User: The target is a rhodanese-like domain from Hexamita inflata: MMQMFSPSSLIIDVRDHDYGLGGCIQNAIHIPHFYPQKIINRVNNSPFIFIYVYCQCGLNRSVKIANILRENCFGKEIFVIEGGFTQFSDEFRQFIV
The starting design is an antibody Fv: VH: QVQLLESGAVLARPGTSVKISCKASGFDLNYYTMHWVKQRPGQGLEWIGGNLAGFDETMYDPKFQGRVTITADTSTSTVFMELSSLRSEDTAVYYCAREGADSLDYWGQGTLVTVSS VL: DIQMTQSPSSLSASVGDRVTITCKASQDINKWLSWYQQKPEKAPKSLIYYASSLADGVPSRFSGSGSGTDYTLTISSLQPEDFATYYCLQDKGYLATFGGGTKVEIK

Co-folded model of the target and the binder:
């Protein structure tokens, strides 16, 4: 069972112009990567321990946001969804909305 | 402690270009989107574009695409806006503003650009 | 591109009046809407963020509400210092958009 869907986890979709292409991971909130302060604030003011960040391909936007969160969000474990939405949706279609 | 200090007023001729600056202090440009906002005399606020220096990324309202260039120099903590092919309707005050967690929380004092005939 | 329609464009009111200003977005902006007050020859000041939260130092007579596409700024009892122009801003999208503004004038 994936920990990313546990009550202790927050999933953040940081896509921008490509948001919603092929759907979204269930339970994800959407804050475009262009607004890093909104993402930091959302994470810091939340009870969630495990923070999962994804973009379309998992190579740029989500990695940079994850690094920013690691530098600015104390007491959180920050994860990038490897392969991004594209790989996740190919492997785990039951969690796409 | 956060301050945005814009460059001084400019008088320009039609068809020329202007470049104005916004020097930021008290925060790291790499983590904040910086916006430029236009206001013609007696008119409302109009979003021009924004820059996120940490991603080397710039966005423009399509209305300004092609005439505006927004850049940043993180070594001097300064954001620039260059507007080319100036016309009379470009006479306005130009504000820089910082995107905080929830709003544009800090604003520059505004730069008046006057395009004379 | 998200369009913002702000109304009214102007209104006249007396001290003590309740004032209501609205902004309507062309699509759902999920409460990523802020309100600004601007006095002549001054930069705007943040009043309300995330649709309903007061910015630091803003009097409690200001309140914001709304969700989806429809948002409202209310001044419960207008004071002399509240005569100004008010703007909404959406920044949910990649491109931010201001409403057209509402000038609140003394009767």
């Amino acid at each position: 069972m994936m920990q990313m869907f546990s009550p202790s986890s927050l999933i953040i979709d940081v896509r921008d112009h490509d948001y919603g292409l092929g759907g979204c991971i269930q339970n994800a909130i959407h804050i475009p990567h262009f607004y890093p302060q909104k993402i930091i604030n959302r994470v810091n003011n939340s009870p969630f321990i495990f923070i999962y960040v994804y973009c379309q391909c998992g190579l740029n936007r989500s990695v940079k946001i994850a690094n920013i969160l690691r530098e600015n969000c104390f007491g959180k474990e920050i994860f990038v969804i490897e392969g991004g939405f594209t790989q996740f949706s190919d492997e785990f279609r039951q969690f796409i909305v | 402690q956060v301050q945005l200090l814009e460059s001084g007023a400019v008088l320009a001729r039609p068809g020329t270009s202007v470049k104005i600056s916004c020097k930021a202090s008290g925060f790291d440009l790499n983590y904040y989107t910086m916006h430029w906002v236009k206001q013609r005399p007696g008119q409302g606020l109009e979003w021009i574009g924004g820059n996120l220096a940490g991603f080397d990324e710039t966005m423009y309202d399509p209305k300004f695409q092609g005439r505006v260039t927004i850049t940043a120099d993180t070594s001097t903590s300064t954001v620039f806006m260059e507007l080319s092919s100036l016309r009379s309707e470009d006479t306005a005050v130009y504000y820089c503003a910082r995107e905080g967690a929830d709003s544009l929380d800090y604003w520059g004092q505004g730069t008046l650009v006057t395009v004379s005939s | 591109d998200i369009q913002m329609t702000q109304s009214p464009s102007s209104l006249s009111a007396s001290v003590g009046d309740r004032v209501t200003i609205t902004c309507k977005a062309s699509q759902d902006i999920n409460k990523w809407l802020s309100w600004y007050q601007q006095k002549p020859e001054k930069a705007p000041k943040s009043l309300i963020y995330y649709a309903s939260s007061l910015a630091d130092g803003v009097p409690s007579r200001f309140s914001g509400s709304g969700s989806g596409t429809d948002y409202t700024l209310t001044i419960s009892s207008l004071q002399p210092e509240d005569f100004a122009t008010y703007y909404c801003l959406q920044d949910k999208g990649y491109l931010a958009t201001f409403g057209g503004g509402t000038k609140v004038e003394i009767k």
How does it sit?

Expert: Its heavy chain (HC) and light chain (LC), each numbered sequentially, gather around the target's stretch from His33 to Lys38. HC Thr33, Leu52 and Met59 surround target Phe34, HC Phe55 lies against a neighboring helix, and HC Glu99 and LC Asp91 form salt bridges with target Lys38. All structures and outcomes here are computed, with no experimental confirmation.

User: What does glycine in place of HC Ala101, in CDR-H3, do?

Expert: The mutant scores above the starting design and becomes the template. Alanine rests against target Asn41, whereas glycine only grazes it, Gln37 and Lys38. HC Glu99 loses its salt bridge, and LC Asp91 its contact with target Tyr35. These losses don't explain the gain, though the loop may settle more comfortably.

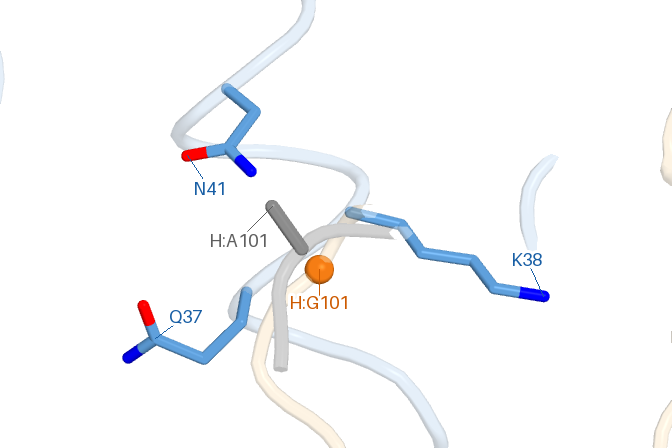
Glycine in place of HC Ala101, with the old side chain gray, the new residue orange, and target Gln37, Lys38 and Asn41 blue. The close-ups each come from a single predicted structure, whose polar contacts are dashed; the text follows the consensus of the predictions, so the two can differ.

User: And asparagine in place of HC Tyr31, with leucine in place of HC Tyr32?

Expert: It ranks about level, so the template stays. Both CDR-H1 positions still reach target Gln37, and Asn31 still touches target Ile68. The hydrogen bond to target Glu71 goes, while HC Glu99 gains one to the backbone of Gln37. Neither tyrosine seems essential.

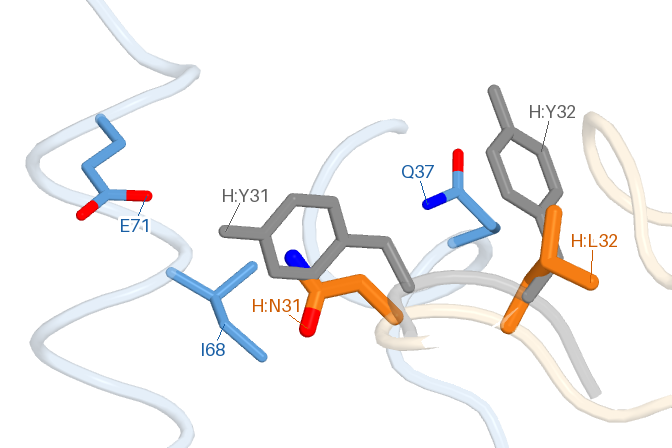
Asparagine and leucine in place of HC Tyr31 and Tyr32, with target Gln37, Ile68 and Glu71.

User: What about glutamate in place of HC Phe55, in CDR-H2?

Expert: Predicted affinity falls, and phenylalanine is kept. The ring lies against target His33, Lys64, Ile65 and Ile68; glutamate retains only Lys64, with a salt bridge. HC Asp102 also loses a hydrogen bond to target Asn41. An exposed charge pair probably cannot repay uncovering this largely nonpolar patch.

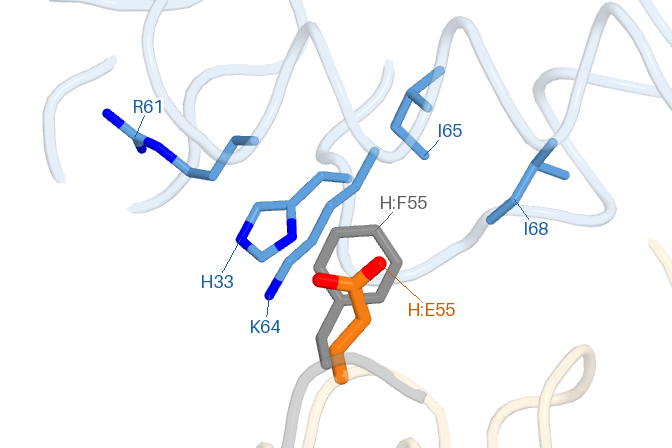
Glutamate in place of HC Phe55, with target His33, Lys64, Ile65 and Ile68.

User: How does lysine in place of HC Glu99, in CDR-H3, fare?

Expert: It is a poorer predicted binder and is dropped. The template's glutamate touches target Tyr35 and Lys38, while lysine touches only Tyr35. Even with no salt bridge to lose, a positive charge near Lys38 is plausibly less welcome than a negative one.

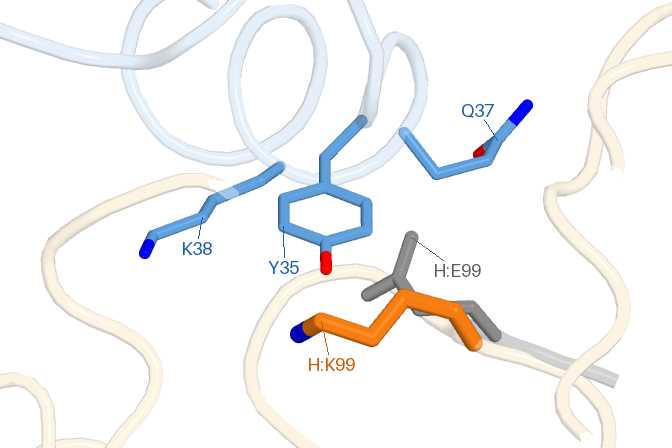
Lysine in place of HC Glu99, with target Tyr35, Gln37 and Lys38.

User: Suppose we take leucine in place of HC Phe55 and methionine in place of LC Asp91?

Expert: This mutant scores far below the template and is discarded. It cannot be placed reliably on the target, so its contacts are unknown. It gives up both the ring against the helix and the CDR-L3 charge paired with target Lys38, and either loss or both could be responsible.

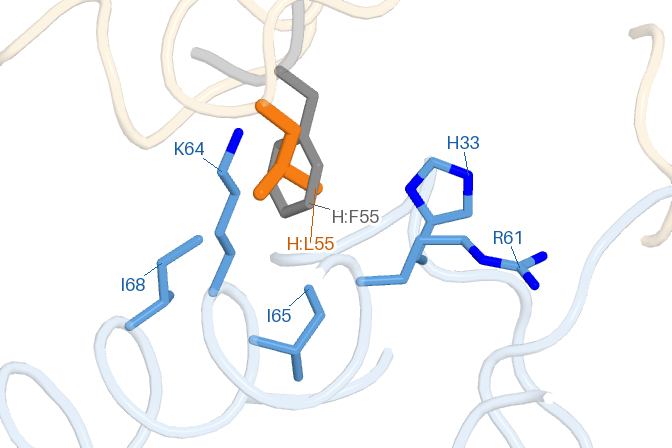
Leucine in place of HC Phe55, with target His33, Lys64, Ile65 and Ile68.

User: What happens with asparagine in place of HC Gly101?

Expert: Predicted affinity is essentially unchanged, and glycine remains. Like glycine, asparagine merely brushes target Asn41, so small size alone cannot be what matters. Both tolerate backbone angles that alanine disfavors, which may be the link.

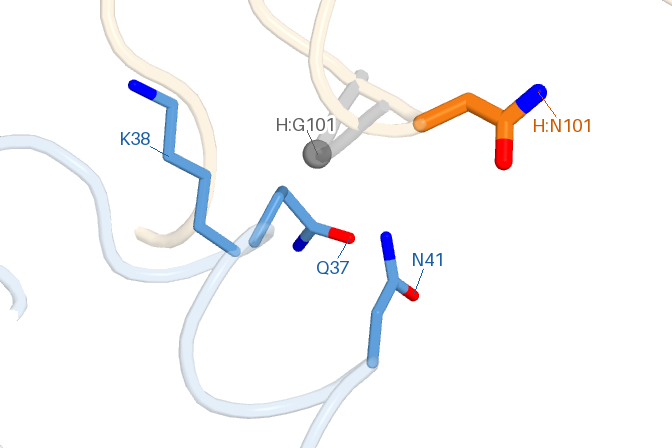
Asparagine in place of HC Gly101, with target Gln37, Lys38 and Asn41.

User: And glutamine in place of HC Glu57, in CDR-H2?

Expert: The substitution is computed to be neutral and is not carried forward. Glutamine keeps the hydrogen bond to target His33 and the contact with Phe34, and swaps a like-charge approach to target Asp16 for a hydrogen bond. That looks helpful, but the repulsion may cost little to begin with.

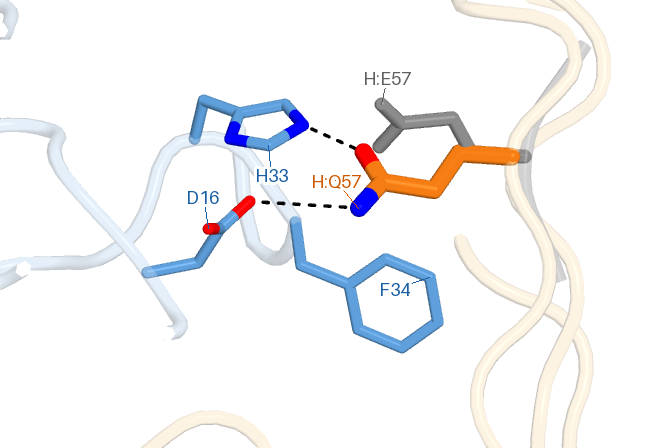
Glutamine in place of HC Glu57, with target Asp16, His33 and Phe34.

User: What does isoleucine in place of HC Tyr31 do?

Expert: It ranks higher, and Ile31 joins Gly101 in the template. The backbone hydrogen bond to target Gln37 and the contact with Ile68 persist, while the bond to Glu71 disappears. A compact nonpolar side chain may suit Ile68 better than tyrosine or asparagine does, although no new contact appears.

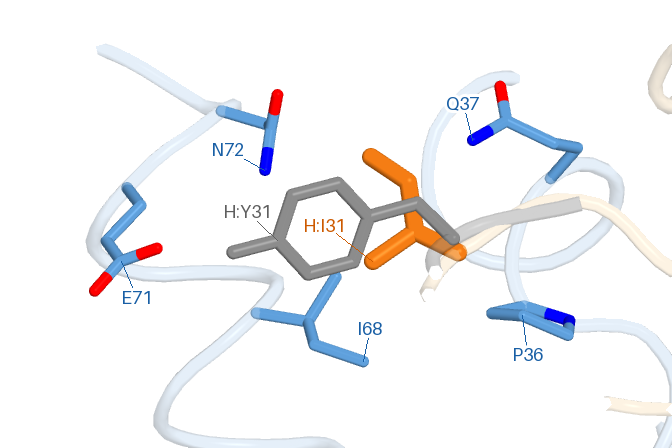
Isoleucine in place of HC Tyr31, with target Gln37, Ile68 and Glu71.

User: What about glutamine in place of HC Phe55?

Expert: Predicted affinity falls sharply, so the template stands. No dependable bound arrangement emerges. As with glutamate, a polar side chain is probably a poor replacement for a ring covering target Ile65 and Ile68.

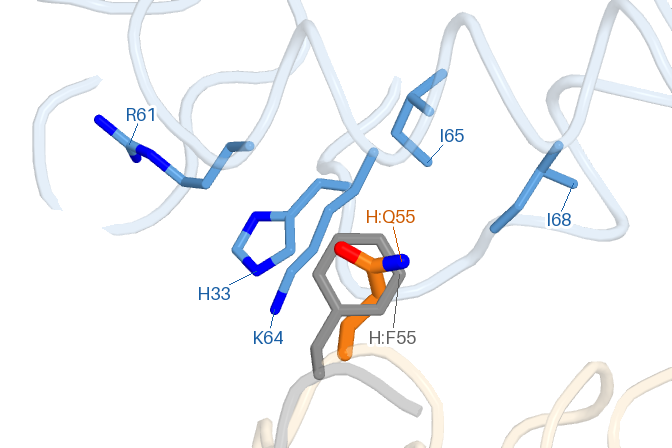
Glutamine in place of HC Phe55, laid onto the earlier design's pose, with target His33, Lys64, Ile65 and Ile68.

User: How does proline in place of HC Gly50, in CDR-H2, fare?

Expert: It is computed to be unfavorable and is left behind. Proline meets target Phe34, which glycine hardly reaches, and contacts appear elsewhere, including a backbone hydrogen bond from HC Gly54 to target Lys64. However, HC Phe55 leaves target Ile68, and HC Glu57 loses its bond to target His33. The rigid ring may displace the loop.

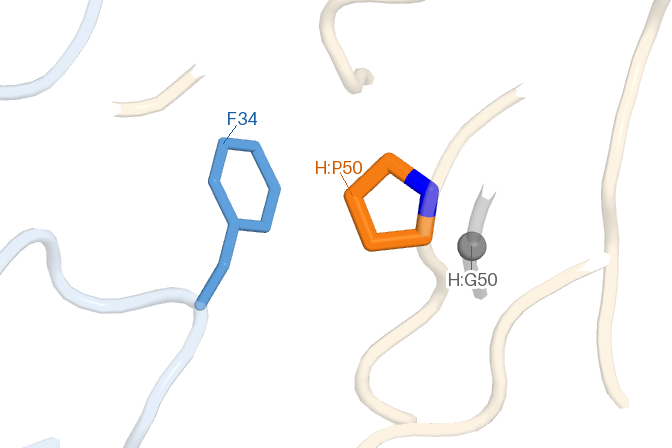
Proline in place of HC Gly50, with target Phe34.

User: And alanine in place of HC Gly101?

Expert: This reversion scores below the template, which keeps glycine. The contact with target Asn41 and the salt bridge from HC Glu99 return, but backbone hydrogen bonds are lost from HC Gly100 to target Asn41 and from LC Tyr94 to target Tyr35. Those bonds may contribute to glycine's advantage.

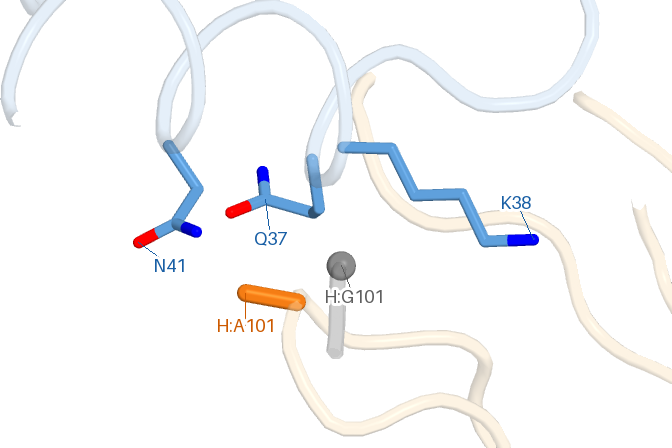
Alanine in place of HC Gly101, with target Gln37, Lys38 and Asn41.

User: What happens with arginine in place of LC Tyr94, in CDR-L3?

Expert: The mutant is a comparable predicted binder, and the template is unchanged. Arginine keeps the contact with target His17 and the backbone bond to Tyr35. It loses touch with target Asp16, forming no salt bridge despite its charge, and HC Gly100 loses its bond to target Asn41.

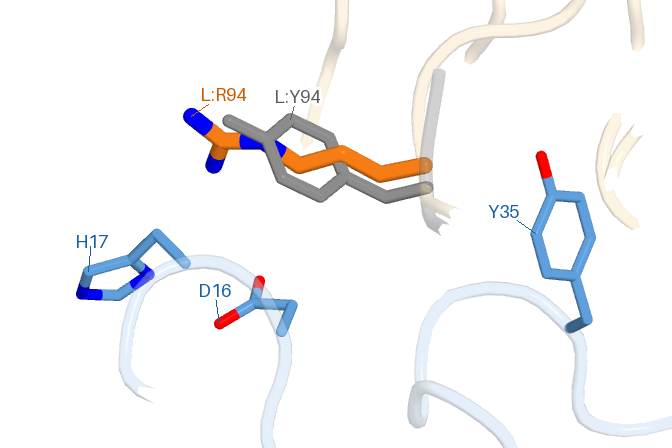
Arginine in place of LC Tyr94, with target Asp16, His17 and Tyr35.

User: And arginine in place of LC Gly93?

Expert: It scores about the same and is not adopted. Glycine only skims target Pro32 and Tyr35, whereas arginine makes a backbone hydrogen bond to Tyr35, which LC Asp91 now touches too. The long side chain seems tolerated without adding much.

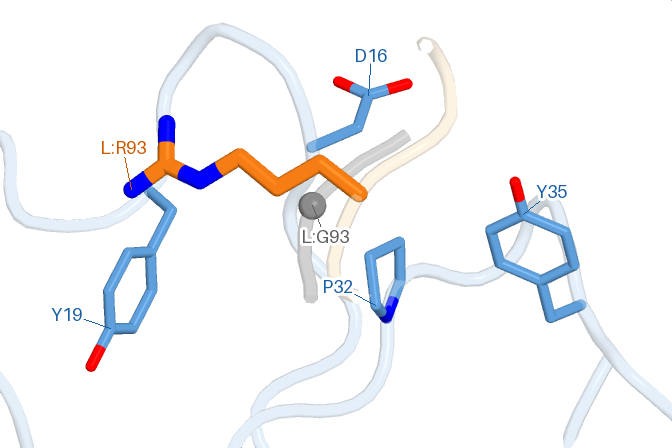
Arginine in place of LC Gly93, with target Asp16, Tyr19, Pro32 and Tyr35.

User: What about serine in place of HC Thr33, in CDR-H1?

Expert: Predicted affinity holds steady, so threonine stays. Both residues touch target Phe34 and hydrogen-bond to its backbone, suggesting that the shared hydroxyl does the work and the methyl group is optional.

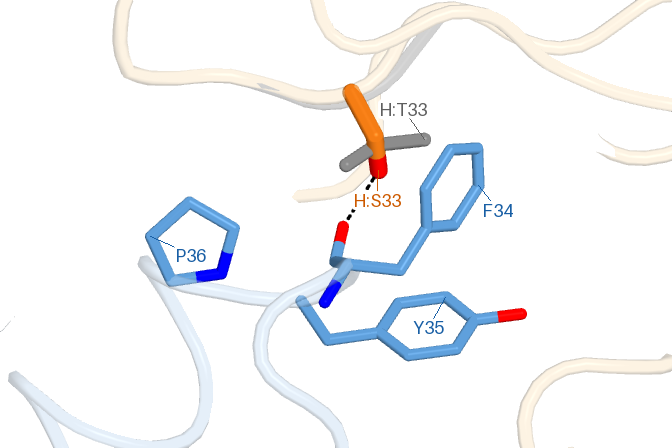
Serine in place of HC Thr33, with target Phe34, Tyr35 and Pro36.

User: How do threonine in place of LC Gly93 and serine in place of LC Tyr94 fare together?

Expert: The mutant is a better predicted binder and becomes the template. Thr93 makes a backbone hydrogen bond to target Tyr35, as Tyr94 did. Ser94 leaves target His17, hydrogen-bonds to Asp16 and touches Phe34, while LC Lys92 gains a bond to target His30. Small hydroxyl side chains may fit this polar edge well, but neither substitution can be credited separately.

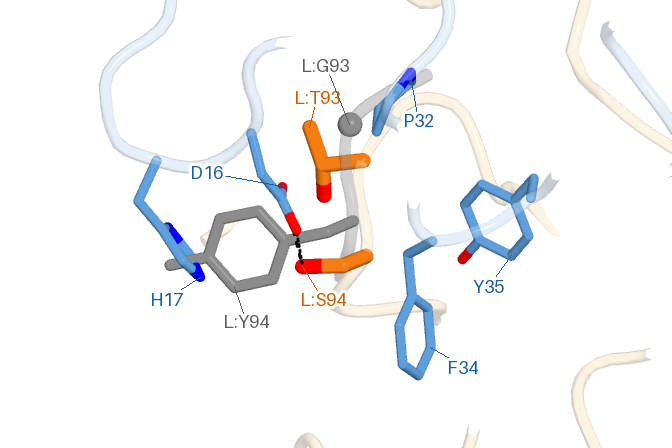
Threonine and serine in place of LC Gly93 and Tyr94, with target Asp16, His17, Phe34 and Tyr35.

User: Which design comes out best overall?

Expert: That one, carrying HC Ile31, HC Gly101, LC Thr93 and LC Ser94. It ranks far higher than the starting design, and its interface is confidently predicted: VH: QVQLLESGAVLARPGTSVKISCKASGFDLNIYTMHWVKQRPGQGLEWIGGNLAGFDETMYDPKFQGRVTITADTSTSTVFMELSSLRSEDTAVYYCAREGGDSLDYWGQGTLVTVSS VL: DIQMTQSPSSLSASVGDRVTITCKASQDINKWLSWYQQKPEKAPKSLIYYASSLADGVPSRFSGSGSGTDYTLTISSLQPEDFATYYCLQDKTSLATFGGGTKVEIK

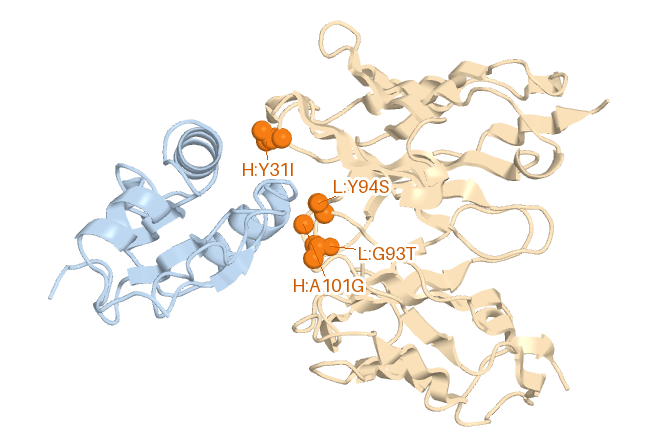
The final complex, with the target pale blue, the binder pale orange and the side chains that differ from the start as orange spheres.

User: So what does this target want from a binder?

Expert: The predictions favor a ring at HC 55 over target His33, Lys64, Ile65 and Ile68, with isoleucine at HC 31 beside Ile68. Target Phe34 is cradled by HC Leu52, HC Met59 and a hydroxyl side chain at HC 33. Near target Lys38, they favor keeping HC Glu99 and probably LC Asp91, though the latter is never changed alone. Glycine or asparagine suits HC 101, and threonine with serine suits LC 93 and 94, by target Tyr35 and Asp16.

They disfavor polar replacements at HC 55, lysine at HC 99, proline at HC 50 and alanine at HC 101. An added salt bridge or hydrogen bond does not by itself ensure higher predicted affinity.